User: The target is a DUF5666 domain-containing protein from Bacilli: MATVLGILGFASFAEAGNNFIKYDTTVGKFNGNGYSNTQTKVVDGQKAEMSHTSNGGYNVDVRTDFDITDGDGTTGPWARDVKAGDSRKLTNGHNAGNKVRLHFSNDITTRVDTQAKGSWASN

The starting binder is this nanobody: DVQLVESGGGSVQAGGSLRLSCAASGKTSSISALGWFRQAPGKEREGVAAGDRSTGKTYYADSVKGRFTVSLDNAENTVYLQMNSLKPEDTALYYCAAELRYDGGSDGYSKDIYWGQGTQVTVSS

Here is the predicted structure of the unmutated complex.
């Protein structure tokens, strides 16, 4: 039984939202989806931040999302066409204490699965 | 909003051909790509082919490359799927999809992808 593997440093536990944590997730082809690890929101509605490394040479759409098991059921608007090396501030309405994640989506023209990598903070 | 209406589905024997059409109406000027997805019974929906309206480039799933051709008629706001050398495993409900990108104001909600009701393709051996 593995308690914490340490590959992403914090994969098993929600991190406080004022620290950047890495994401490394598969995003499905043809309008497919991918999701980051979760963080606990610190300040009501404060913009999340992301520092995107890559998505396999493809731009990707990104938004804040709720955690299925312990989130607030809301999503932020999409930040469109995030490219390798971009930093984005993500508008949202999540409340402090709620679990938040990033939701990645590929374009309908992206014909392969991709790997989205970077770091983010829910704030 | 955009409405999508597919047509051209039907039954055909293996090795045969079908041509699907999808007409888009409504706020079609924001459509950046049109494409085709399919869902067979008991399987997840999968992408088949898509075309980028601005570049004219087309993209295909590996399973259909060389057999299917997607084409766009921008004047008619219509996307076609020519399906040749059909196989029983191509049997599925085929959906048209439109991807929208709004100038300067994409708000990130799920309306960035619109779907048709689907048209059935059945390939018998």
């Amino acid at each position: 039984m593995a308690t914490v593997l340490g590959i992403l440093g914090f994969a098993s536990f929600a991190e406080a939202g004022n620290n950047f944590i890495k994401y490394d997730t598969t995003v499905g082809k043809f309008n497919g989806n991918g999701y980051s690890n979760t963080q606990t929101k610190v300040v009501d509605g404060q913009k999340a931040e992301m520092s995107h490394t890559s998505n396999g040479g493809y731009n990707v759409d990104v938004r804040t999302d709720f955690d299925i098991t312990d989130g607030d059921g809301t999503t932020g608007p999409w930040a469109r066409d995030v490219k390798a090396g971009d930093s984005r501030k993500l508008t949202n309405g999540h409340n402090a204490g709620n679990k938040v994640r990033l939701h990645f989506s590929n374009d309908i023209t992206t014909r392969v699965d991709t790997q989205a990598k970077g770091s983010w903070a829910s704030n | 909003d955009v409405q999508l209406v597919e047509s051209g589905g039907g039954s055909v024997q293996a090795g045969g051909s079908l041509r699907l059409s999808c007409a888009a109406s409504g706020k079609t000027s924001s459509i950046s790509a049109l494409g085709w997805f399919r869902q067979a019974p008991g399987k997840e929906r999968e992408g088949v082919a898509a075309g980028d309206r601005s570049t004219g480039k087309t993209y295909y799933a590996d399973s259909v490359k060389g057999r299917f051709t997607v084409s766009l008629d921008n004047a008619e706001n219509t996307v076609y799927l020519q399906m040749n050398s059909l196989k029983p495993e191509d049997t599925a409900l085929y959906y048209c999809a439109a991807e929208l990108r709004y100038d300067g104001g994409s708000d990130g909600y799920s309306k960035d992808i619109y779907w048709g009701q689907g048209t059935q393709v059945t390939v018998s051996s």

All structures and binding effects discussed here are computed predictions, not laboratory measurements.

The first design is Ala33→Val, numbering sequentially along each chain. This CDR1 alanine rests against target Ile108. Is the change bad news for binding?

Advisor: Yes, predicted binding is far worse, and the nanobody can no longer be placed on the target with confidence. A branched side chain may spoil the close fit around target Ile108. The starting design remains the reference.

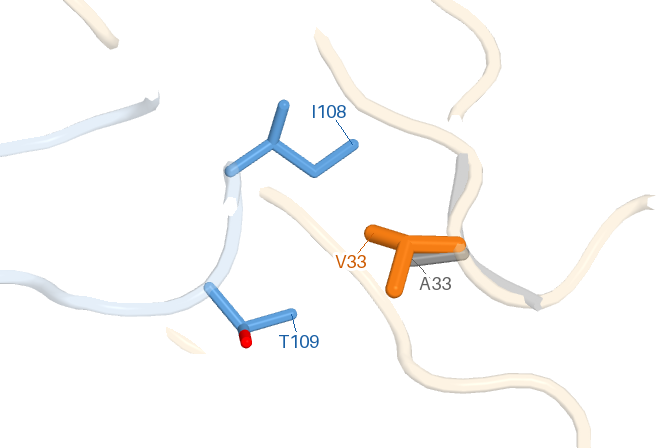
Ala33→Val overlaid on the reference pose near target Ile108 and Thr109, with the old side chain gray, the new one orange and target residues blue. In every panel, a dashed line is a polar contact in that particular model; the description keeps to bonds found in a majority of the models.

User: Next come Ala50→Leu and Tyr59→Gln in CDR2, with Gly108→Val in CDR3. Ala50 contacts target Ile108 and Thr109, Tyr59 meets that same threonine, and Gly108 grazes target Pro77, Trp78 and Arg80. In which direction do these push binding?

Advisor: Steeply downward in the prediction, with no reliable bound arrangement. Crowding at position 50 or loss of the tyrosine ring could be responsible, but the changes cannot be separated.

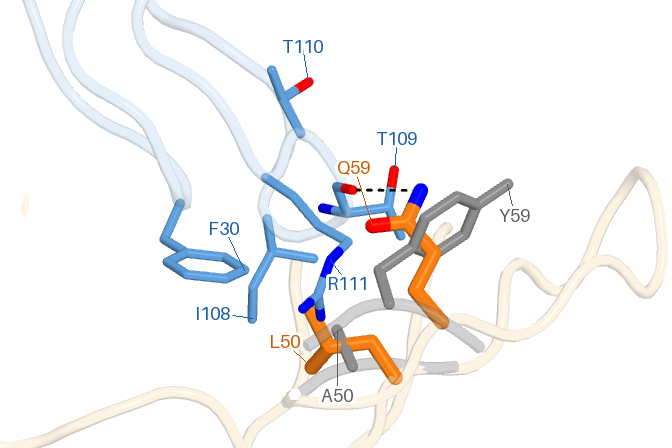
Tyr59→Gln and Ala50→Leu beside target Phe30, Ile108, Thr109 and Arg111.

User: Gly35 in CDR1 only brushes target Ile108. Would Gly35→Ala be considered an affinity-maturing change?

Advisor: No, predicted affinity stays about flat, and the change is not kept. The new methyl group reaches target Ile108, but binder Ala33 and Ala50 lose their packing there, and binder Glu99 stops packing against target Asp107. One contact seems to be traded for others.

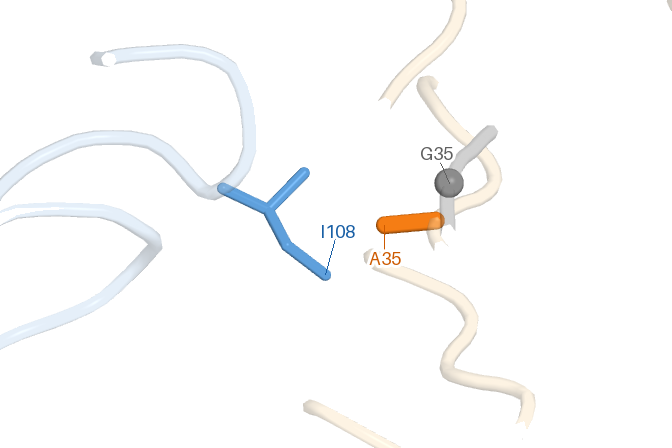
Gly35→Ala next to target Ile108.

User: Does Ala50→Gln, replacing the alanine that sits against target Ile108 and Thr109, enhance binding?

Advisor: No, it greatly reduces modelled binding, leaving no convincing complex. A long polar side chain probably suits this snug, partly hydrophobic spot poorly.

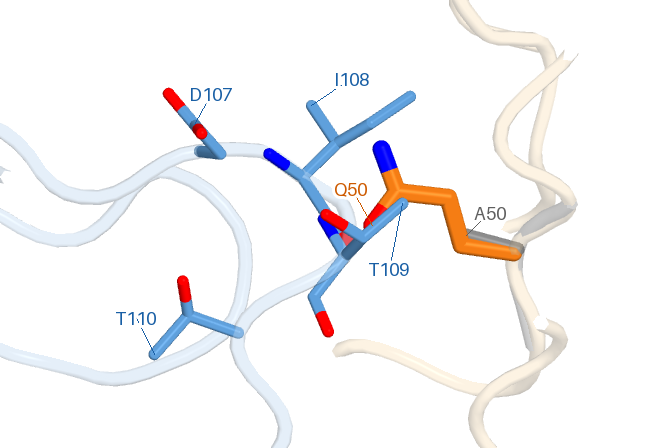
Ala50→Gln overlaid on the reference pose, with target Asp107, Ile108, Thr109 and Thr110.

User: Take Arg101→His, Ser106→Ile and Asp112→Glu, all in CDR3. Arg101 forms salt bridges with target Asp81 and Asp107, Ser106 skims target Trp78 and Arg80, and Asp112 just reaches that arginine. Would these help or hurt the interaction?

Advisor: They are predicted to help, and all three enter the new reference. His101 lies against target Arg80 and hydrogen-bonds to it, while Ile106 and Glu112 make no lasting target contact. A mostly neutral histidine may be a better neighbor for that positive residue than arginine is, even at the cost of the salt bridges, though its contribution is not isolated.

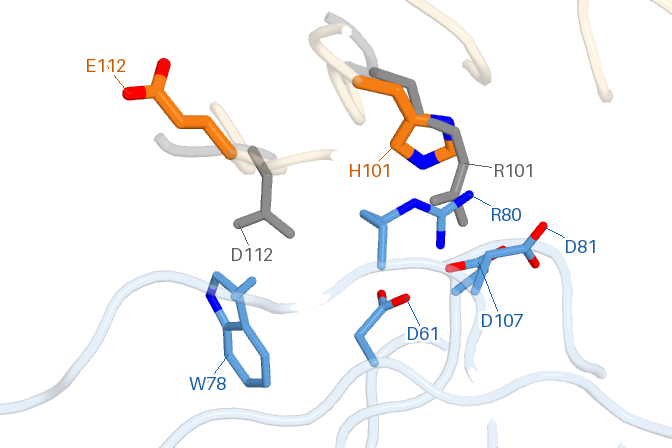
Arg101→His and Asp112→Glu among target Asp61, Trp78, Arg80, Asp81 and Asp107.

User: Now Ala33→Val is joined by Asp107→Ser and Ile113→Leu in CDR3. Ala33 touches target Ile108, and Ile113 touches target Asn31. The binder's Asp107 has a salt bridge to target Lys47 and a hydrogen bond to target Thr91. Would I regret ordering this, binding-wise?

Advisor: Probably, since expected binding gets much worse and no dependable pose emerges. The valine is damaging by itself in the starting design, so it may suffice to explain this.

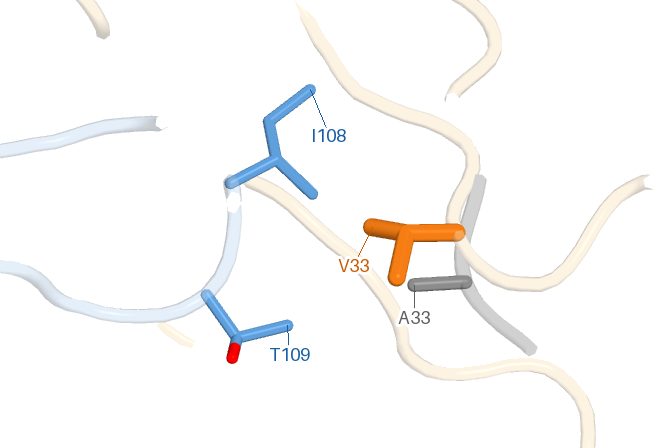
Ala33→Val beside target Ile108 and Thr109.

User: Is Asp107→Ser alone bad news, replacing the binder aspartate that engages target Lys47 and Thr91?

Advisor: Yes, predicted binding is worse, so the aspartate stays. Ser107 holds no consistent contact with the target. Being shorter and uncharged, it cannot form the salt bridge and probably falls short of the threonine.

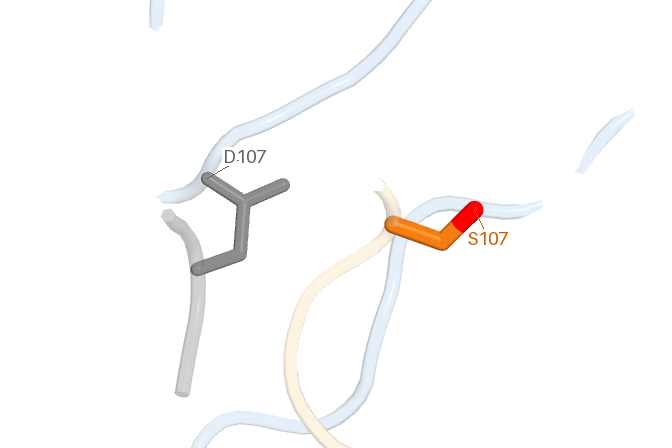
Binder Asp107→Ser, with the reference binder overlaid on the new pose and no target residue near enough to draw.

User: Consider Tyr59→Thr with the CDR3 changes Tyr109→Trp and Ile113→Tyr. In the reference, Tyr59 leans on target Thr109 and Arg111, Tyr109 on target Arg80, and Ile113 on target Asn31. Which way does binding move?

Advisor: Far downward, as computed, and the binder's placement becomes uncertain. One contacting side chain shrinks while two grow, so lost packing and crowding are both plausible.

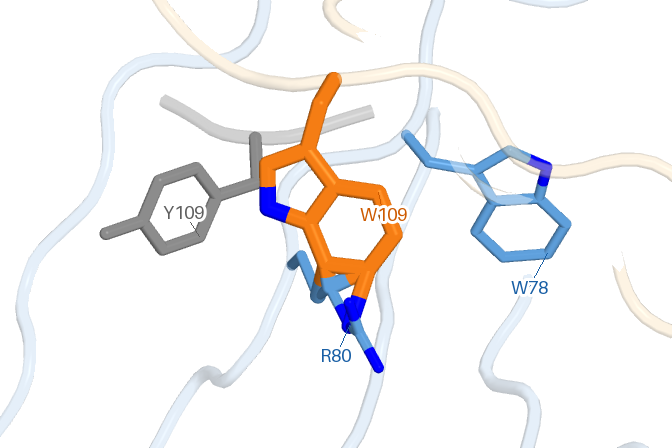
Tyr109→Trp near target Trp78 and Arg80.

User: Would Tyr109→Asp, which removes the ring lying against target Arg80, count as affinity-maturing?

Advisor: Yes, predicted affinity improves, and this becomes the reference. Asp109 makes a backbone-to-backbone hydrogen bond with target Arg80, and binder Glu99 gains a salt bridge to the same arginine. Binder Phe37 now meets target Asn31 and binder Ile106 meets target Thr91, although binder Lys111 loses its hydrogen bond to target Ser105. The benefit may come from the loop settling differently, since the new carboxylate forms no salt bridge with the target itself.

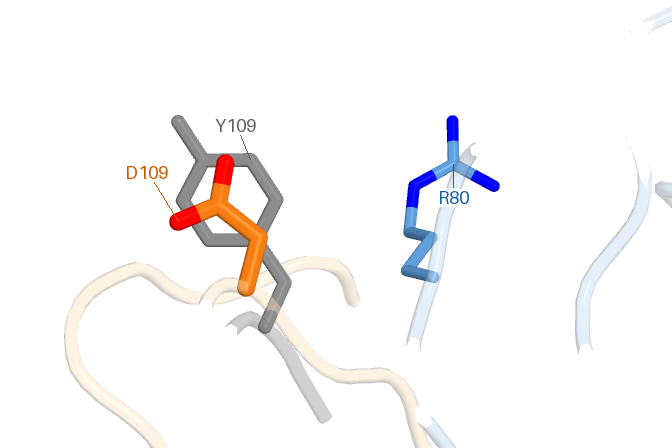
Tyr109→Asp beside target Arg80.

User: Another design combines Asp52→Ser in CDR2 with Ala97→Leu and Asp107→Thr in CDR3. Asp52 and Ala97 lightly touch target Thr109 and Ile108, respectively. Binder Asp107 pairs with target Lys47, contacts target Leu90 and hydrogen-bonds to target Thr91. Does this variant enhance binding?

Advisor: No, modelled binding falls sharply, with no trustworthy pose. Losing the aspartate probably contributes, as it does with serine, and the bulkier leucine may add strain.

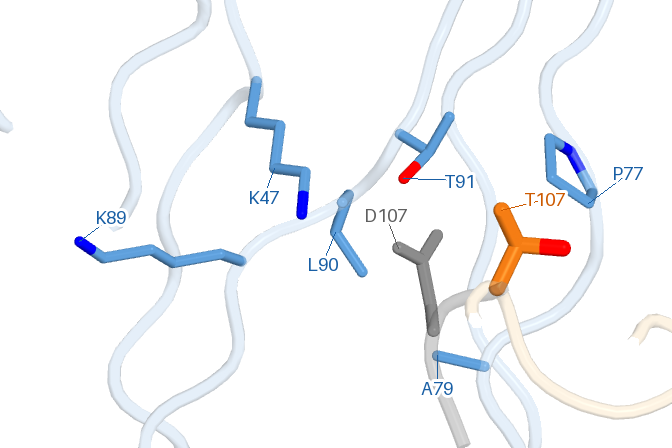
Binder Asp107→Thr with target Lys47, Pro77, Leu90 and Thr91.

User: Leu34 in CDR1 makes only glancing contact with target Ile108. Would Leu34→Met help or hurt?

Advisor: Neither, really. Predicted binding is about the same, so the reference stands. Methionine is just as peripheral, which may explain the tolerance. Binder Lys111 regains its hydrogen bond to target Ser105, without evident benefit.

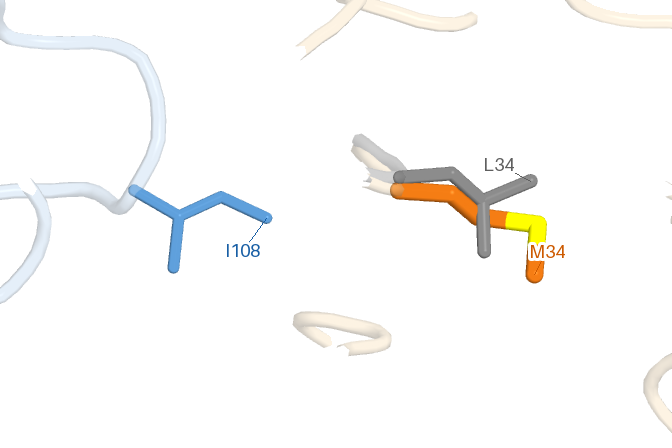
Leu34→Met near target Ile108.

User: Suppose Leu34→Met comes with Asp52→Asn and Ser110→Gly. Leu34 and Asp52 graze target Ile108 and Thr109, respectively, while Ser110 in CDR3 hydrogen-bonds to the backbone of target Trp78. Is that an order I'd regret?

Advisor: No, it improves predicted binding, and all three changes carry forward into the reference. Met34 and Asn52 remain marginal contacts, while Gly110 bonds backbone to backbone with target Trp78. Binder Asp109 now packs against target Pro77 and also bonds to that tryptophan's backbone, and binder Lys111 recovers its bond to target Ser105. In exchange, binder Glu99 loses its salt bridge to target Arg80, and some packing on target Leu90 and Thr91 goes.

Glycine may let the loop follow the target's backbone more closely. The methionine is neutral alone, but the asparagine could share the credit.

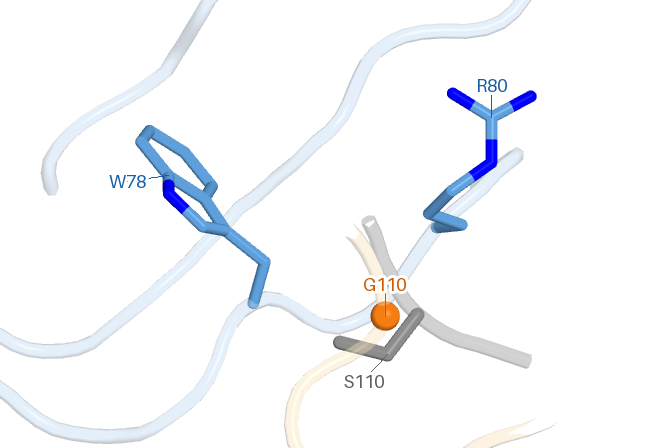
Ser110→Gly beside target Trp78 and Arg80.

User: Next are Gly51→Asp and Asn52→Lys in CDR2, plus Lys111→Arg in CDR3. Gly51 and Asn52 hardly reach target Thr109. Lys111 forms a salt bridge with target Asp61, bonds to target Ser105 and lies along target Trp78 and Arg80. Is this set bad news?

Advisor: Yes, computed binding is much poorer, and no credible complex forms. Arginine keeps the charge, but its broad tip may not fit where lysine does. The new charges in CDR2 could equally be at fault.

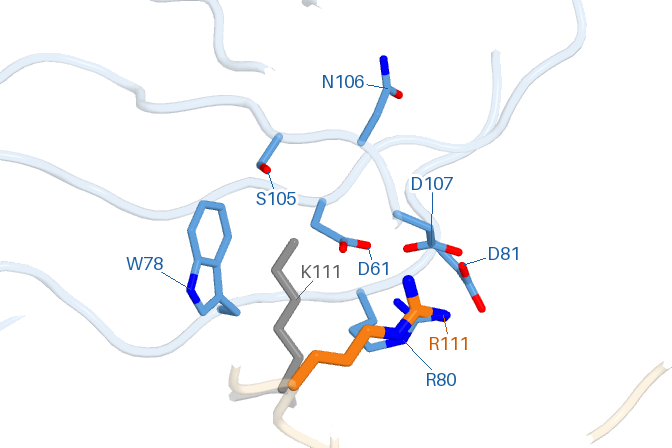
Lys111→Arg overlaid on the reference pose, with target Asp61, Trp78, Arg80 and Ser105.

User: Glu99 in CDR3 packs against target Asp107 and Ile108 and hydrogen-bonds to the isoleucine's backbone, close to the aspartate's like charge. In which direction does Glu99→Met push binding?

Advisor: Strongly downward in the prediction, with no well-defined pose. Methionine removes the apparent repulsion but cannot reproduce the carboxylate's hydrogen bonding, which seems to matter more.

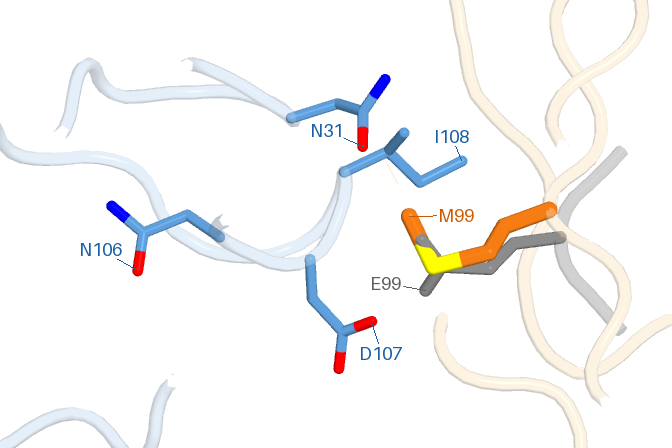
Glu99→Met among target Asn31, Asn106, Asp107 and Ile108.

User: What about Ala33→Met, Ala50→Thr and Asp107→Phe? Both alanines contact target Ile108, Ala50 also meets target Thr109, and binder Asp107 holds target Lys47 and Thr91. Would this mature affinity?

Advisor: No, it badly erodes predicted affinity. Met33 contacts target Asp107, Ile108 and Thr109. Thr50 contacts target Phe30, Ile108 and Thr109 and bonds to the isoleucine's backbone. However, Phe107 finds no stable partner, and binder Asp109 leaves target Pro77 and Trp78 for a salt bridge with target Arg80. Larger residues can thus be accommodated at 33 and 50, but their added contacts apparently fail to offset the losses in CDR3.

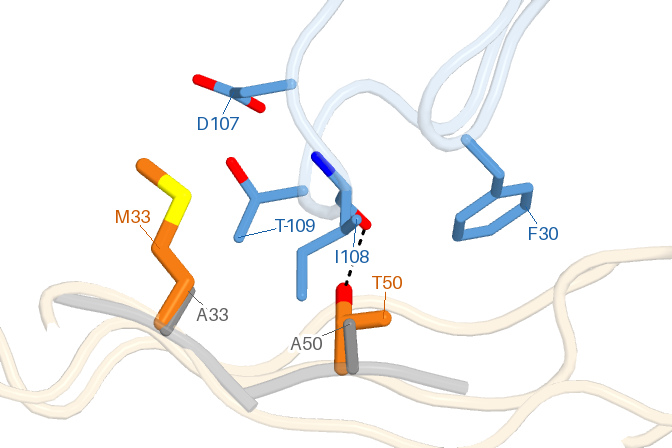
Ala50→Thr and Ala33→Met with target Phe30, Asp107, Ile108 and Thr109.

User: Now take Asn52→Ser, Gly110→Ile and Lys111→Val. Asn52 skims target Thr109, Gly110 shares a backbone hydrogen bond with target Trp78, and Lys111 engages target Asp61, Trp78, Arg80 and Ser105. Does this design enhance binding?

Advisor: No, expected binding drops heavily, and the binder has no clear placement. Valine cannot supply lysine's salt bridge, and isoleucine may resist a loop shape that glycine allows, though neither effect is isolated.

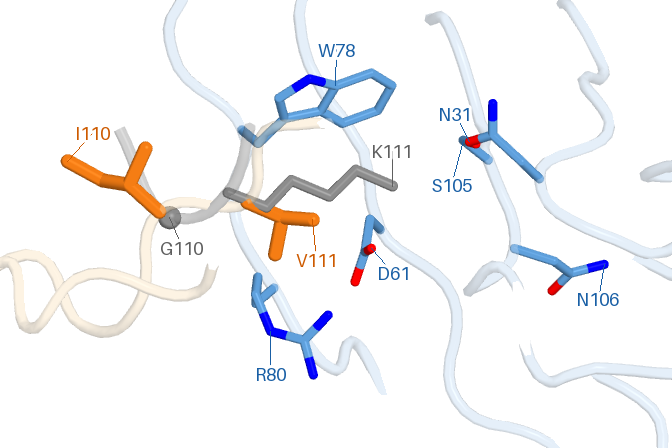
Lys111→Val and Gly110→Ile overlaid on the reference pose, with target Asp61, Trp78, Arg80 and Ser105.

User: Consider His101→Asp, Asp107→Asn and Asp109→Leu. His101 bonds to target Arg80, binder Asp107 engages target Lys47 and Thr91, and Asp109 contacts target Pro77 and the backbone of target Trp78. Would these help or hurt?

Advisor: They hurt greatly in the prediction, leaving no reliable pose, and the reference is unchanged. Asparagine lacks the charge that pairs with target Lys47, and leucine's side chain cannot hydrogen-bond. Disturbing several polar contacts together probably unsettles CDR3.

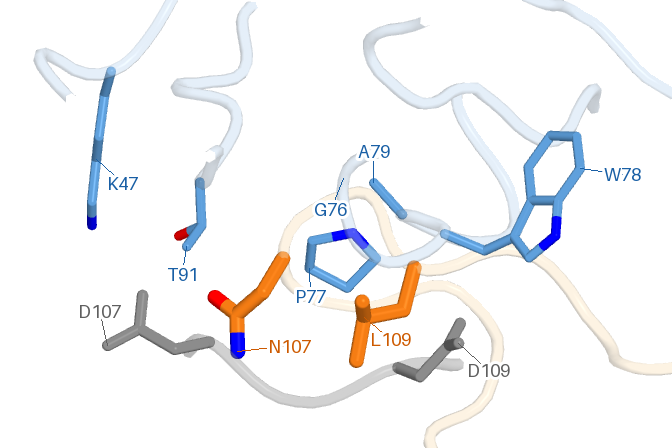
Binder Asp107→Asn and Asp109→Leu overlaid on the reference pose, with target Lys47, Pro77, Trp78 and Thr91.

User: Which design is best overall?

Advisor: The current reference, carrying Leu34→Met, Asp52→Asn, Arg101→His, Ser106→Ile, Tyr109→Asp, Ser110→Gly and Asp112→Glu. It is predicted to bind far better than the start, with moderate confidence in the interface.

Its sequence is: DVQLVESGGGSVQAGGSLRLSCAASGKTSSISAMGWFRQAPGKEREGVAAGNRSTGKTYYADSVKGRFTVSLDNAENTVYLQMNSLKPEDTALYYCAAELHYDGGIDGDGKEIYWGQGTQVTVSS

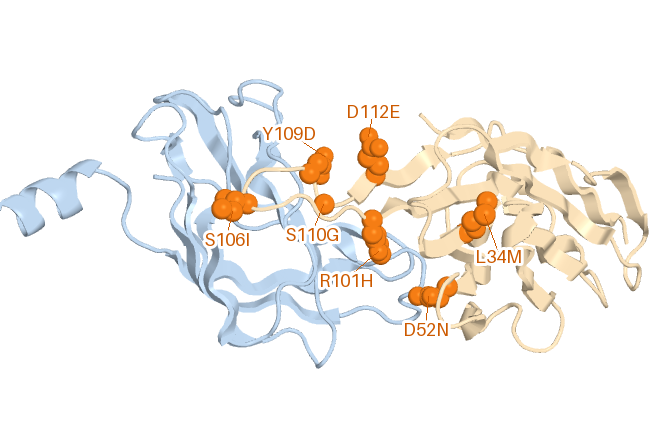
The whole final complex, with the target pale blue, the binder pale orange and side chains that differ from the start as orange spheres.

User: What does this target want from a binder?

Advisor: The predictions favor a close fit around target Ile108 and Thr109, with small alanines at binder positions 33 and 50, flanked by aromatic Phe37 and Tyr59. Binder Phe37, Ala61 and Ile113 cover the neighboring patch at target Phe30 and Asn31.

In CDR3, they favor well-placed polar groups: Glu99 for the backbone of target Ile108, His101 for target Arg80, Asp107 for target Lys47 and Thr91, and Lys111 for target Asp61 and Ser105. Compact binder Asp109 and Gly110 follow target Pro77 and Trp78. Single changes support the acidic residues at 99, 107 and 109, while the case for 101, 110 and 111 rests on contacts and combined changes.

The predictions argue against enlarging binder positions 33 and 50, removing the carboxylates at 99 and 107, and probably replacing Lys111. They also caution against giving up these polar contacts merely to add packing or to remove a nearby like charge.